# Side-chain swaps in a minibinder against a Tessaracoccus HPt domain-containing protein

The target is an HPt domain-containing protein from *Tessaracoccus*, possibly one domain of it, with the sequence: MSTVPVLDARVLGRLGDDLGDPVLLCTFVDRYADLLQSRIARVEHALAAHDLEDWHDAALSLRTSSAMAGAAALAELVSELQETVEENPLADVAWLCNDKLSSAILELKVLAEETNARLRAFVEGVTERTSRGQSPWSPA

The starting design is a 66-residue minibinder: SKDEIEKIEKKVEKIFRRYGLDDVAEQVEEIAEEKARFIKDPDNSKYVIIIILLELPDLPPSKDDV

Backbone model:
Amino acid sequence: MSTVPVLDARVLGRLGDDLGDPVLLCTFVDRYADLLQSRIARVEHALAAHDLEDWHDAALSLRTSSAMAGAAALAELVSELQETVEENPLADVAWLCNDKLSSAILELKVLAEETNARLRAFVEGVTERTSRGQSPWSPA
Amino acid sequence: SKDEIEKIEKKVEKIFRRYGLDDVAEQVEEIAEEKARFIKDPDNSKYVIIIILLELPDLPPSKDDV
């Protein structure tokens, strides 16, 4: 649909500015990455159980945290899934037979692995500059 | 304290609105006030901000209304 990036580092830069501390930004990113797989599992479980209330909370959690972390592709895919669910909020079997829904869940899992890899690289860069016992910049 | 809770609410609302999440930002006042007791650590306001940013979307948004 749209050509959104897997990770938009500009979003992380703005969040770091809002937090006022690169260490807090890295803490946020690490926490997001730690939660990502469980949030996707919650989405999958809620849909399989036809628990629309939990689905709404799970989708909101995943979409909101992904948007804040710069995980634009994940956030977009969650938005697409929300549209699909709105078309069939009470479907039992038709829910499971929706190929677009099944493909979206698989795509979320694949994107999550790539997203975490890019977030880890981002944190390593910031952490290396900070942990050198020096300012975040290379030249003294 | 109530002053610290208001500061956290304003910070979190500003962050959510900056990223275009106005619906979530409107819920912050109701949910953060109720959950501040669980997040309460008087010396670590910055860590409370991270907990709210990452965990507020996990909380049931409508059950805490009247």

The site is almost entirely helical. On the target, it includes nonpolar residues such as Leu15, Leu19, Leu24, Phe28 and Met68, polar ones such as Thr27 and Ser61, and charged ones such as Asp18, Arg31, Arg39 and Asp57. Every structure and outcome here is a prediction, and none rests on a binding measurement.

The starting design, built from three helices, has no reliable placement on the target. Each variant adds swaps to the working design, the best binder so far, and is compared with it.

## I15L, V24W and L53Y

With I15L, V24W and L53Y, one in each helix, the variant scores below the starting design. All three positions remain hydrophobic, though two gain bulky rings. The binder is poorly placed both before and after, so contacts cannot explain the decline.

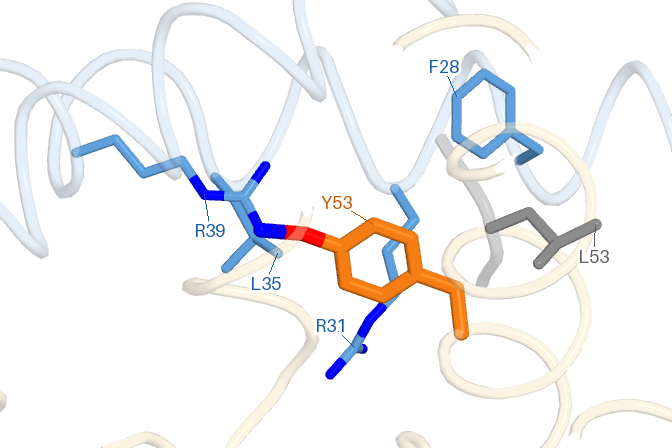
L53Y near target Phe28, Arg31, Leu35 and Arg39, with the old binder laid onto the new pose, the old side chain gray, the new one orange and target residues blue. In every panel, a dashed line is a polar contact in that particular model; only those that persist from model to model count as bonds in the text.

## L21N and K46M

L21N in helix 2 and K46M in helix 3 also score below the start. The first makes a nonpolar position polar, while the second removes a positive charge. Again no dependable pose emerges from which to judge either swap.

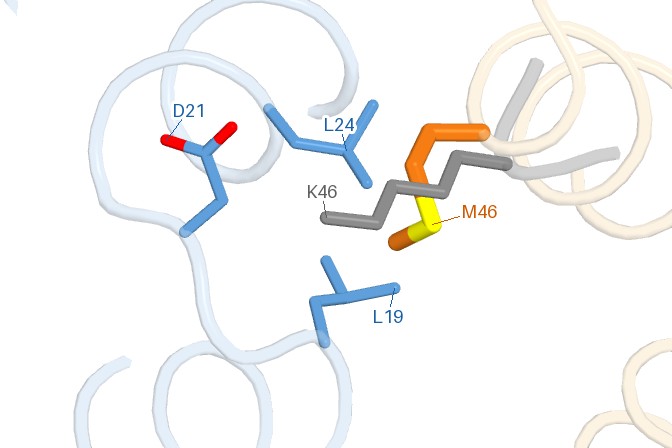
K46M beside target Leu19, Asp21 and Leu24.

## Y19F, I49R and S62D

A variant carrying Y19F, I49R and S62D scores below the starting design. It removes a hydroxyl from helix 1 and adds two charges to helix 3, one in place of a hydrophobic side chain. Its position on the target stays uncertain, leaving the cause unresolved.

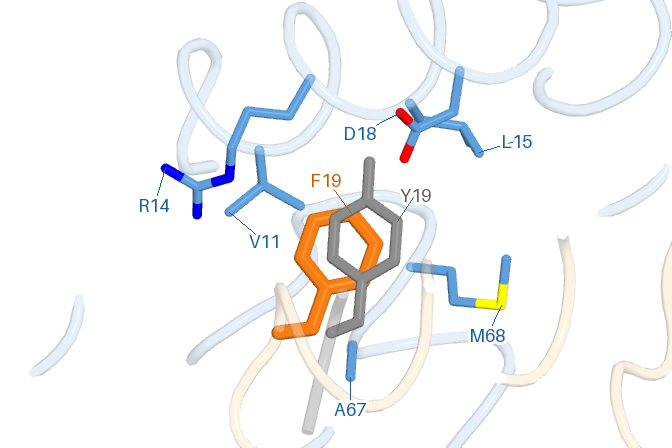
Y19F among target Val11, Arg14, Leu15, Asp18, Ala67 and Met68.

## L54K and D58W

Together, L54K and D58W score below the start. They exchange the character of neighboring turns of helix 3, making a nonpolar position charged and a charged one aromatic. Without a settled interface to interpret, the starting sequence remains the working design.

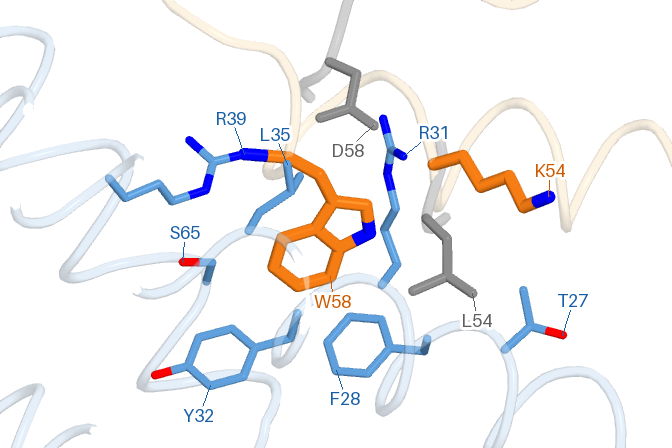
D58W and L54K near target Phe28, Arg31, Tyr32, Arg39 and Ser65, with the old binder laid onto the new pose.

## Y19F and P60K

Pairing Y19F with P60K scores above the starting design, and both swaps enter the working design. The binder now adopts a credible pose. Its Phe19, in helix 1, rests against target Val11, Ala67 and Met68, a nonpolar patch that plausibly suits a ring without a hydroxyl. In helix 3, binder Lys60 lies against target Asp57 and forms a salt bridge with it. Removing proline may also steady that helix.

Y19F brought no gain alongside I49R and S62D, so its value may depend on the accompanying swaps. Neither change is tested alone.

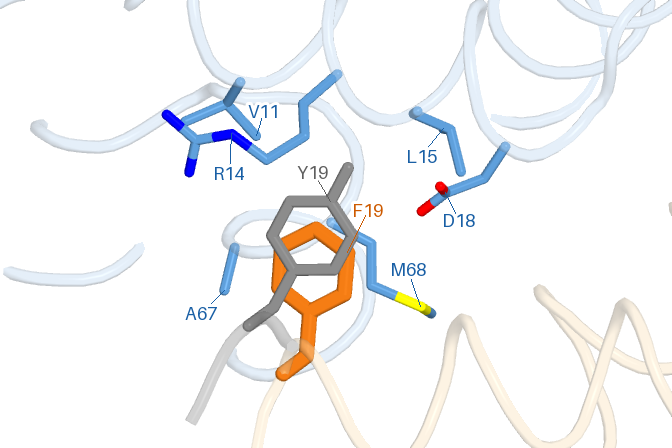
Y19F with target Val11, Arg14, Leu15, Asp18, Ala67 and Met68.

## F19D and L53Y

The combination of F19D and L53Y scores far below the working design, and the pose is no longer reliable. Beforehand, binder Phe19 covers target Val11, Ala67 and Met68, while binder Leu53 touches target Phe28. Aspartate would bring a charge to the first patch, and tyrosine could crowd the second. Either might account for the loss.

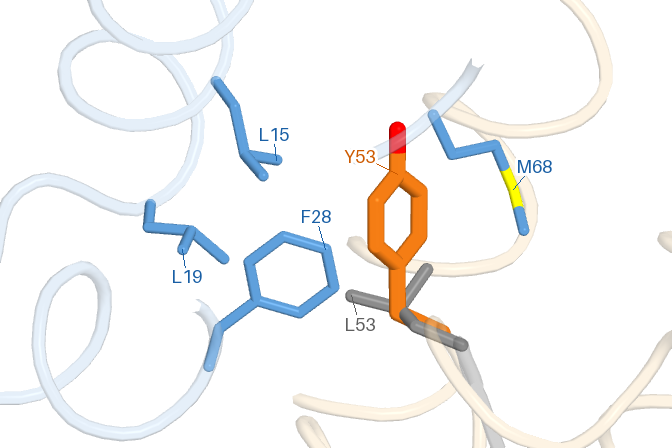
L53Y beside target Leu15, Leu19, Phe28 and Met68.

## K11L and Y47I

K11L with Y47I scores about level with the working design and is not kept. Binder Lys11, in helix 1, touches target Leu19 and hydrogen-bonds to its backbone. Leucine cannot make that side-chain bond and leans on target Asp18 instead. In helix 3, isoleucine gives up the contact of binder Tyr47 with target Thr27, and binder Ile15 also leaves target Leu19. These contacts appear dispensable in this design.

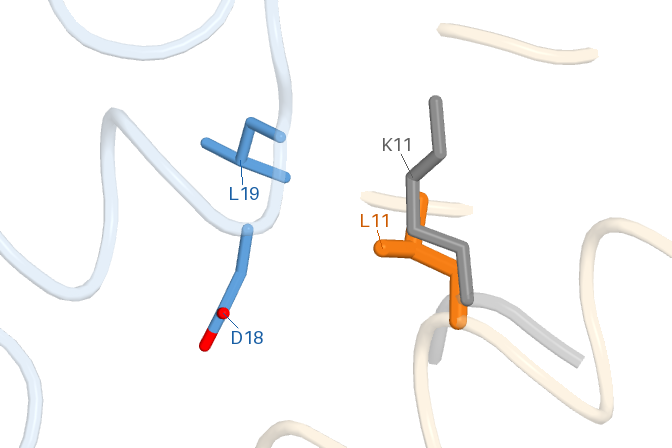
K11L next to target Asp18 and Leu19.

## K46Y, Y47F and D65N

With K46Y, Y47F and D65N, all in helix 3, the variant scores below the working design and loses its defined placement. Before the swaps, binder Lys46 and Tyr47 meet target Leu24 and Thr27 respectively, and binder Asp65 has no persistent partner. The contacts do not reveal which swap is responsible.

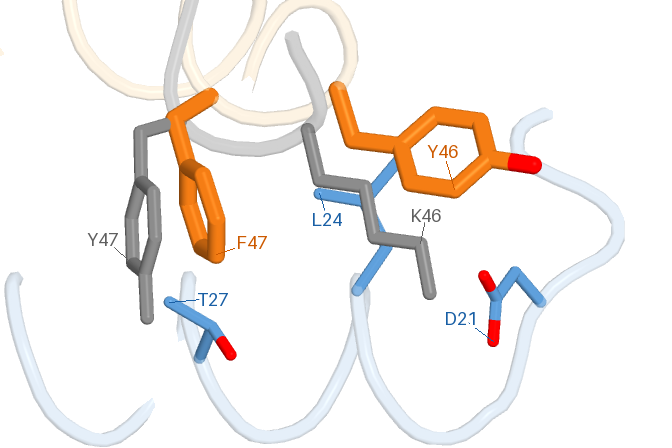
K46Y and Y47F near target Asp21, Leu24 and Thr27.

## L54N and D58T

L54N and D58T leave the result essentially unchanged, and the working design stays as it is. Binder Leu54 lies against target Phe28, Arg31, Tyr32 and Leu35. Asparagine still touches the first two, hydrogen-bonds to the backbone of target Tyr32, and preserves the binder's backbone bond to target Arg39.

Binder Asp58 forms a salt bridge with target Arg39 and a hydrogen bond with target Ser61, whereas threonine only grazes them. The new bond at position 54 may offset these losses, or the lost interactions may contribute little.

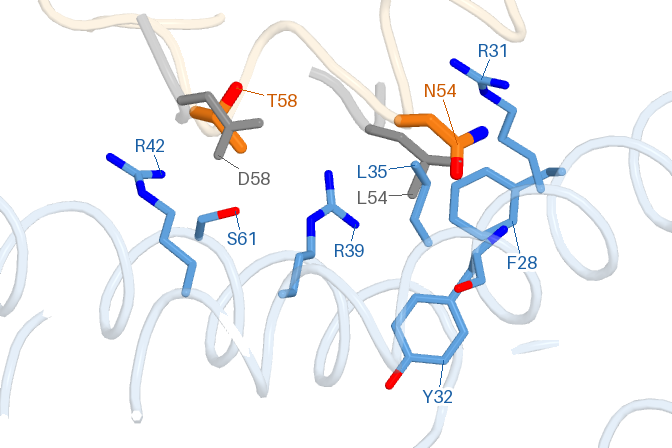
L54N and D58T among target Phe28, Arg31, Tyr32, Leu35, Arg39 and Ser61.

## F16A, A36M and P61V

The variant with F16A, A36M and P61V scores far above the working design and replaces it. Direct contacts explain little of this. Alanine at binder position 16, in helix 1, forfeits the phenylalanine's contact with target Met68. Positions 36 in helix 2 and 61 in helix 3 show no lasting contact before or after in this comparison.

The rest of the interface shifts, however. Binder Tyr47 reaches target Leu24, binder Ile50 reaches target Leu19, and the backbone of binder Pro57 bonds to target Ser61. Meanwhile, binder Ile15, Phe19 and Lys46 lose their hold on target Leu19, Val11 and Leu24 respectively. Removing a bulky ring and another helical proline may let the binder settle differently, but no single swap can be credited.

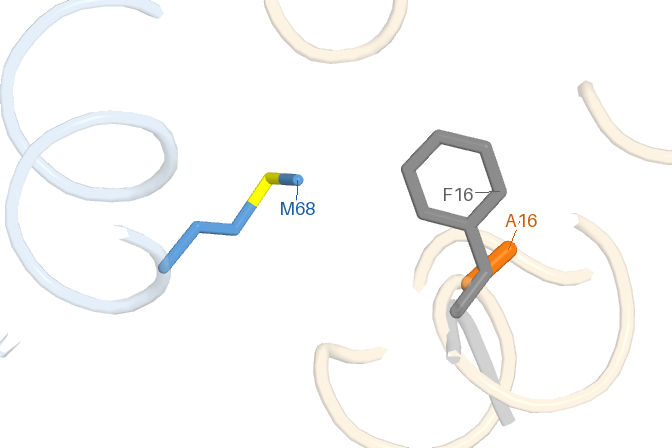
F16A beside target Met68.

## K46R and L53I

Two conservative swaps in helix 3, K46R and L53I, score below the working design. Arginine, like lysine, only brushes target Leu24, and isoleucine still meets target Phe28 and Met68. Binder Phe19 regains target Val11, but binder Ile50 loses target Thr27, binder Leu54 loses target Leu35, and the Pro57 backbone bond to target Ser61 disappears. Isoleucine branches closer to the backbone than leucine, which could disturb how the helix sits.

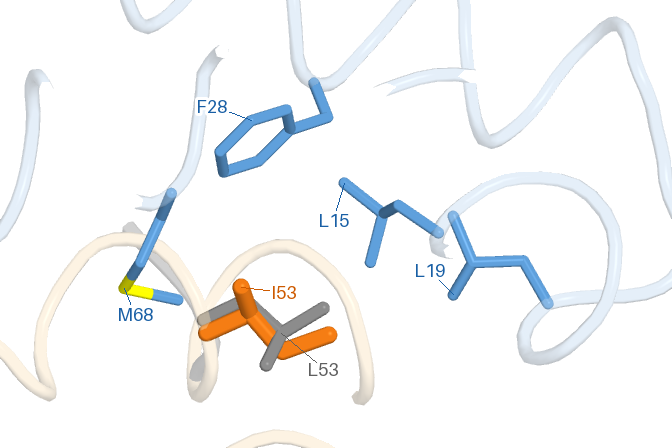
L53I with target Leu15, Leu19, Phe28 and Met68.

## I50V, L53A and V66Q

I50V, L53A and V66Q together score far below the working design. Binder Val50 keeps target Leu24, Thr27 and Phe28 but falls short of Leu19. One turn along helix 3, binder Ala53 keeps target Phe28 and loses Met68. The binder's contacts from Leu54 to target Leu35 and from Pro57 to target Ser61 also go. Position 66, in the terminal loop, has no stable contact in either form, so thinner hydrophobic packing is the likelier cause.

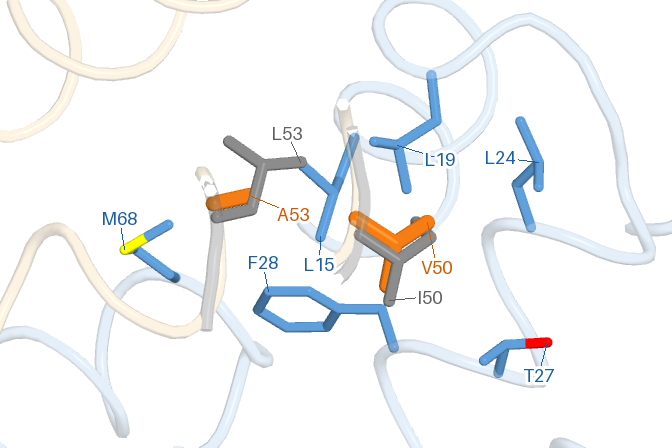
I50V and L53A facing target Leu15, Leu19, Leu24, Thr27, Phe28 and Met68.

## I50V and I51E

Combined with I51E, I50V scores above the working design, and both are carried forward. Binder Val50 again gives up target Leu19 while holding Leu24, Thr27 and Phe28. Binder Tyr47 gains target Val23, and the backbone bond from binder Pro57 to target Ser61 is lost.

Position 51 has no steady partner on the target as either residue. Glutamate may suit a solvent-facing helical position better, although the contacts do not establish this. Since valine is acceptable at position 50 here, suspicion for the preceding decline falls mainly on L53A.

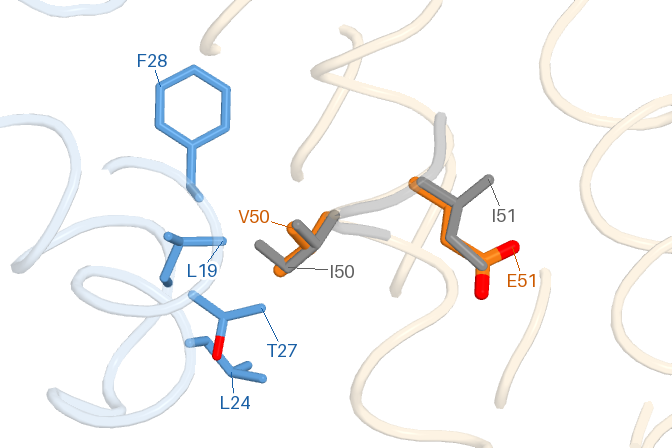
I50V and I51E near target Leu19, Leu24, Thr27 and Phe28.

## E9K, D43E and K46Y

E9K, D43E and K46Y score roughly the same as the working design and are set aside. Binder positions 9 in helix 1 and 43 in helix 3 make no sustained contact before or after. Binder Tyr46 retains the lysine's contact with target Leu24 and also touches and hydrogen-bonds to target Asp21. The added interaction brings no net predicted benefit.

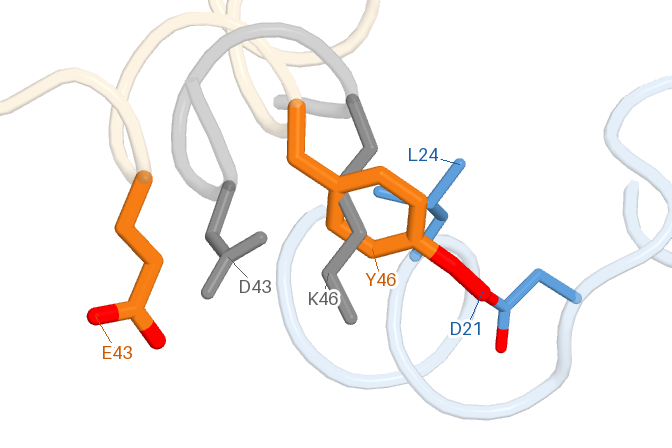
K46Y and D43E near target Asp21 and Leu24.

## K14R, V50I and L54F

The variant bearing K14R, V50I and L54F scores far below the working design. In helix 1, binder Arg14 preserves the lysine's salt bridge to target Asp18, though not its close packing. Binder Ile50 recovers target Leu19. Binder Phe54 still meets target Arg31, Tyr32 and Leu35, but loses Phe28 and the backbone bond to Arg39.

Isoleucine occupied position 50 in earlier working designs, which makes it a less likely culprit. A rigid ring at position 54 may be too large to let the helix lie close.

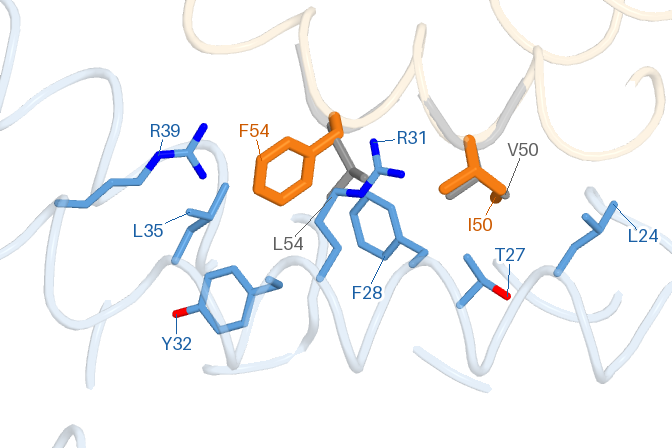
L54F and V50I among target Leu24, Thr27, Phe28, Arg31, Tyr32, Leu35 and Arg39.

## K14F and L53A

K14F with L53A also scores far below the working design. Binder Phe14 touches target Asp18 but cannot form the salt bridge, and binder Ala53 again keeps target Phe28 while losing Met68. Binder Lys11 loses its bond to the backbone of target Leu19, although binder Pro57 regains its bond to target Ser61. Both variants containing L53A fall steeply, suggesting that this position needs enough length to span target Phe28 and Met68.

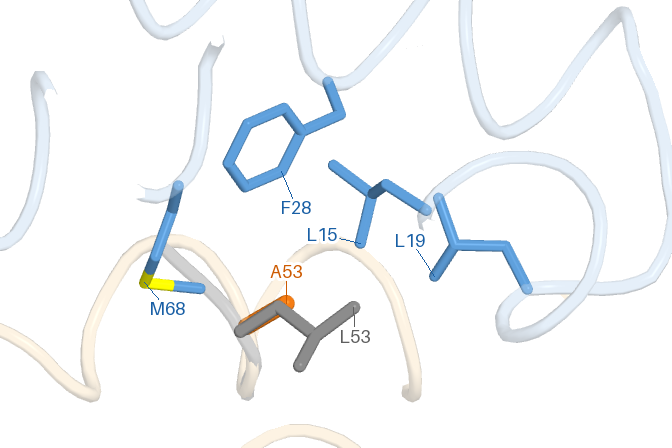
L53A facing target Leu15, Leu19, Phe28 and Met68.

## L21G, L56V and D65A

L21G, L56V and D65A score below the working design. Glycine removes the contact of binder Leu21 with target Thr64 and may loosen helix 2. Other changes look favorable: binder Val56 meets target Met68 more fully than leucine does, binder Pro57 reaches target Arg39, and binder Ala65 removes a negative charge near target Glu53 and Asp57.

Against these gains, binder Lys14, Tyr47 and Ile49 lose packing with target Asp18, Thr27 and Leu19 respectively. Such scattered losses suggest a small shift of the whole binder.

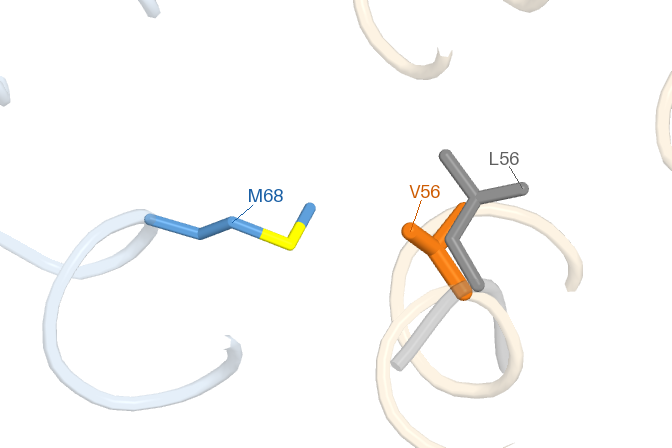
L56V beside target Met68.

## K14R and L54A

K14R and L54A score about even with the working design and are not adopted. Binder Arg14 now scarcely reaches target Asp18. Binder Ala54 gives up target Arg31, Tyr32 and Leu35, yet keeps Phe28 and the backbone bond to Arg39. Possibly in compensation, binder Glu55 forms a salt bridge with target Arg31, and binder Pro57 bonds to target Ser61.

That K14R is tolerated here strengthens the case against L54F. Position 54 seems to accept a smaller side chain more readily than a larger one.

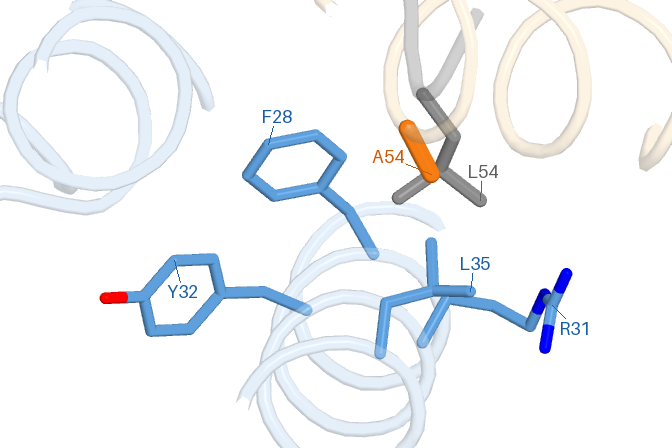
L54A with target Phe28, Arg31, Tyr32 and Leu35.

## Y47F and V66Q

Y47F and V66Q make no appreciable difference, so the working design is retained. Binder Phe47 covers target Val23, Leu24 and Thr27 just as tyrosine does, suggesting that the hydroxyl is unnecessary. Position 66 still has no regular partner.

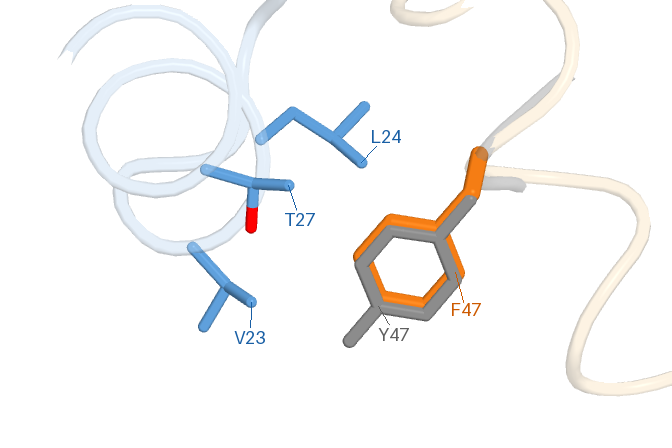
Y47F against target Val23, Leu24 and Thr27.

## The resulting design

The best design overall carries F16A, Y19F, A36M, I50V, I51E, P60K and P61V. It scores far above the start and has a confidently predicted interface. Its sequence is: SKDEIEKIEKKVEKIARRFGLDDVAEQVEEIAEEKMRFIKDPDNSKYVIVEILLELPDLKVSKDDV

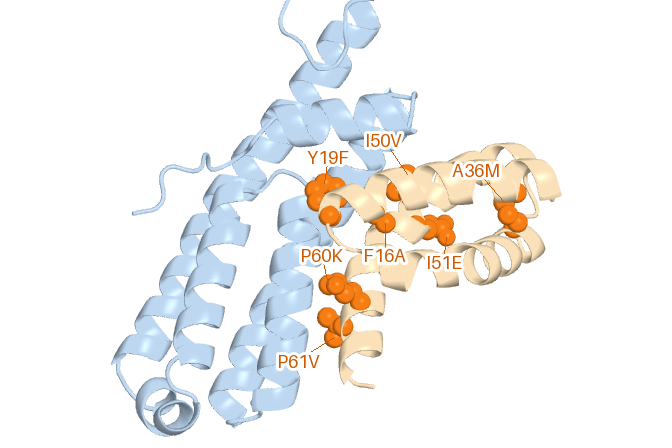
The final complex, with the target pale blue, the binder pale orange and side chains that differ from the start as orange spheres.

## What the target asks of a binder

The predictions favor a hydrophobic face on binder helix 3, centered on target Phe28. Leucine at binder position 53, bridging target Phe28 and Met68, appears the most exacting requirement, since every variant with alanine, isoleucine or tyrosine there scores lower. Valine or isoleucine serves at position 50, against target Leu24, Thr27 and Phe28. Leucine suits position 54, where asparagine and alanine are also tolerated. Binder Tyr47, for which phenylalanine can substitute, and Ile49 extend this face over target Val23, Leu24 and Leu19.

Around this core, the favored model places binder Phe19 on target Ala67 and Met68, binder Leu21 on target Thr64, and binder Pro57 against target Ser61, Thr64, Ser65 and Met68. Binder Lys60 and Val61 replace prolines and, in the final model, both touch target Leu60. Salt bridges from binder Lys14 and Arg18 to target Asp18, and from binder Asp58 to target Arg39, complement the site, although those at positions 14 and 58 can be lost with little predicted cost.

The predictions argue against shrinking position 53, placing aromatic rings at 53 or 54, and introducing a negative charge at 19 or glycine at 21. These preferences are inferred from swaps made in groups. They also show that more contacts do not guarantee better predicted binding, as the largest gain comes with changes that appear to alter how the binder sits.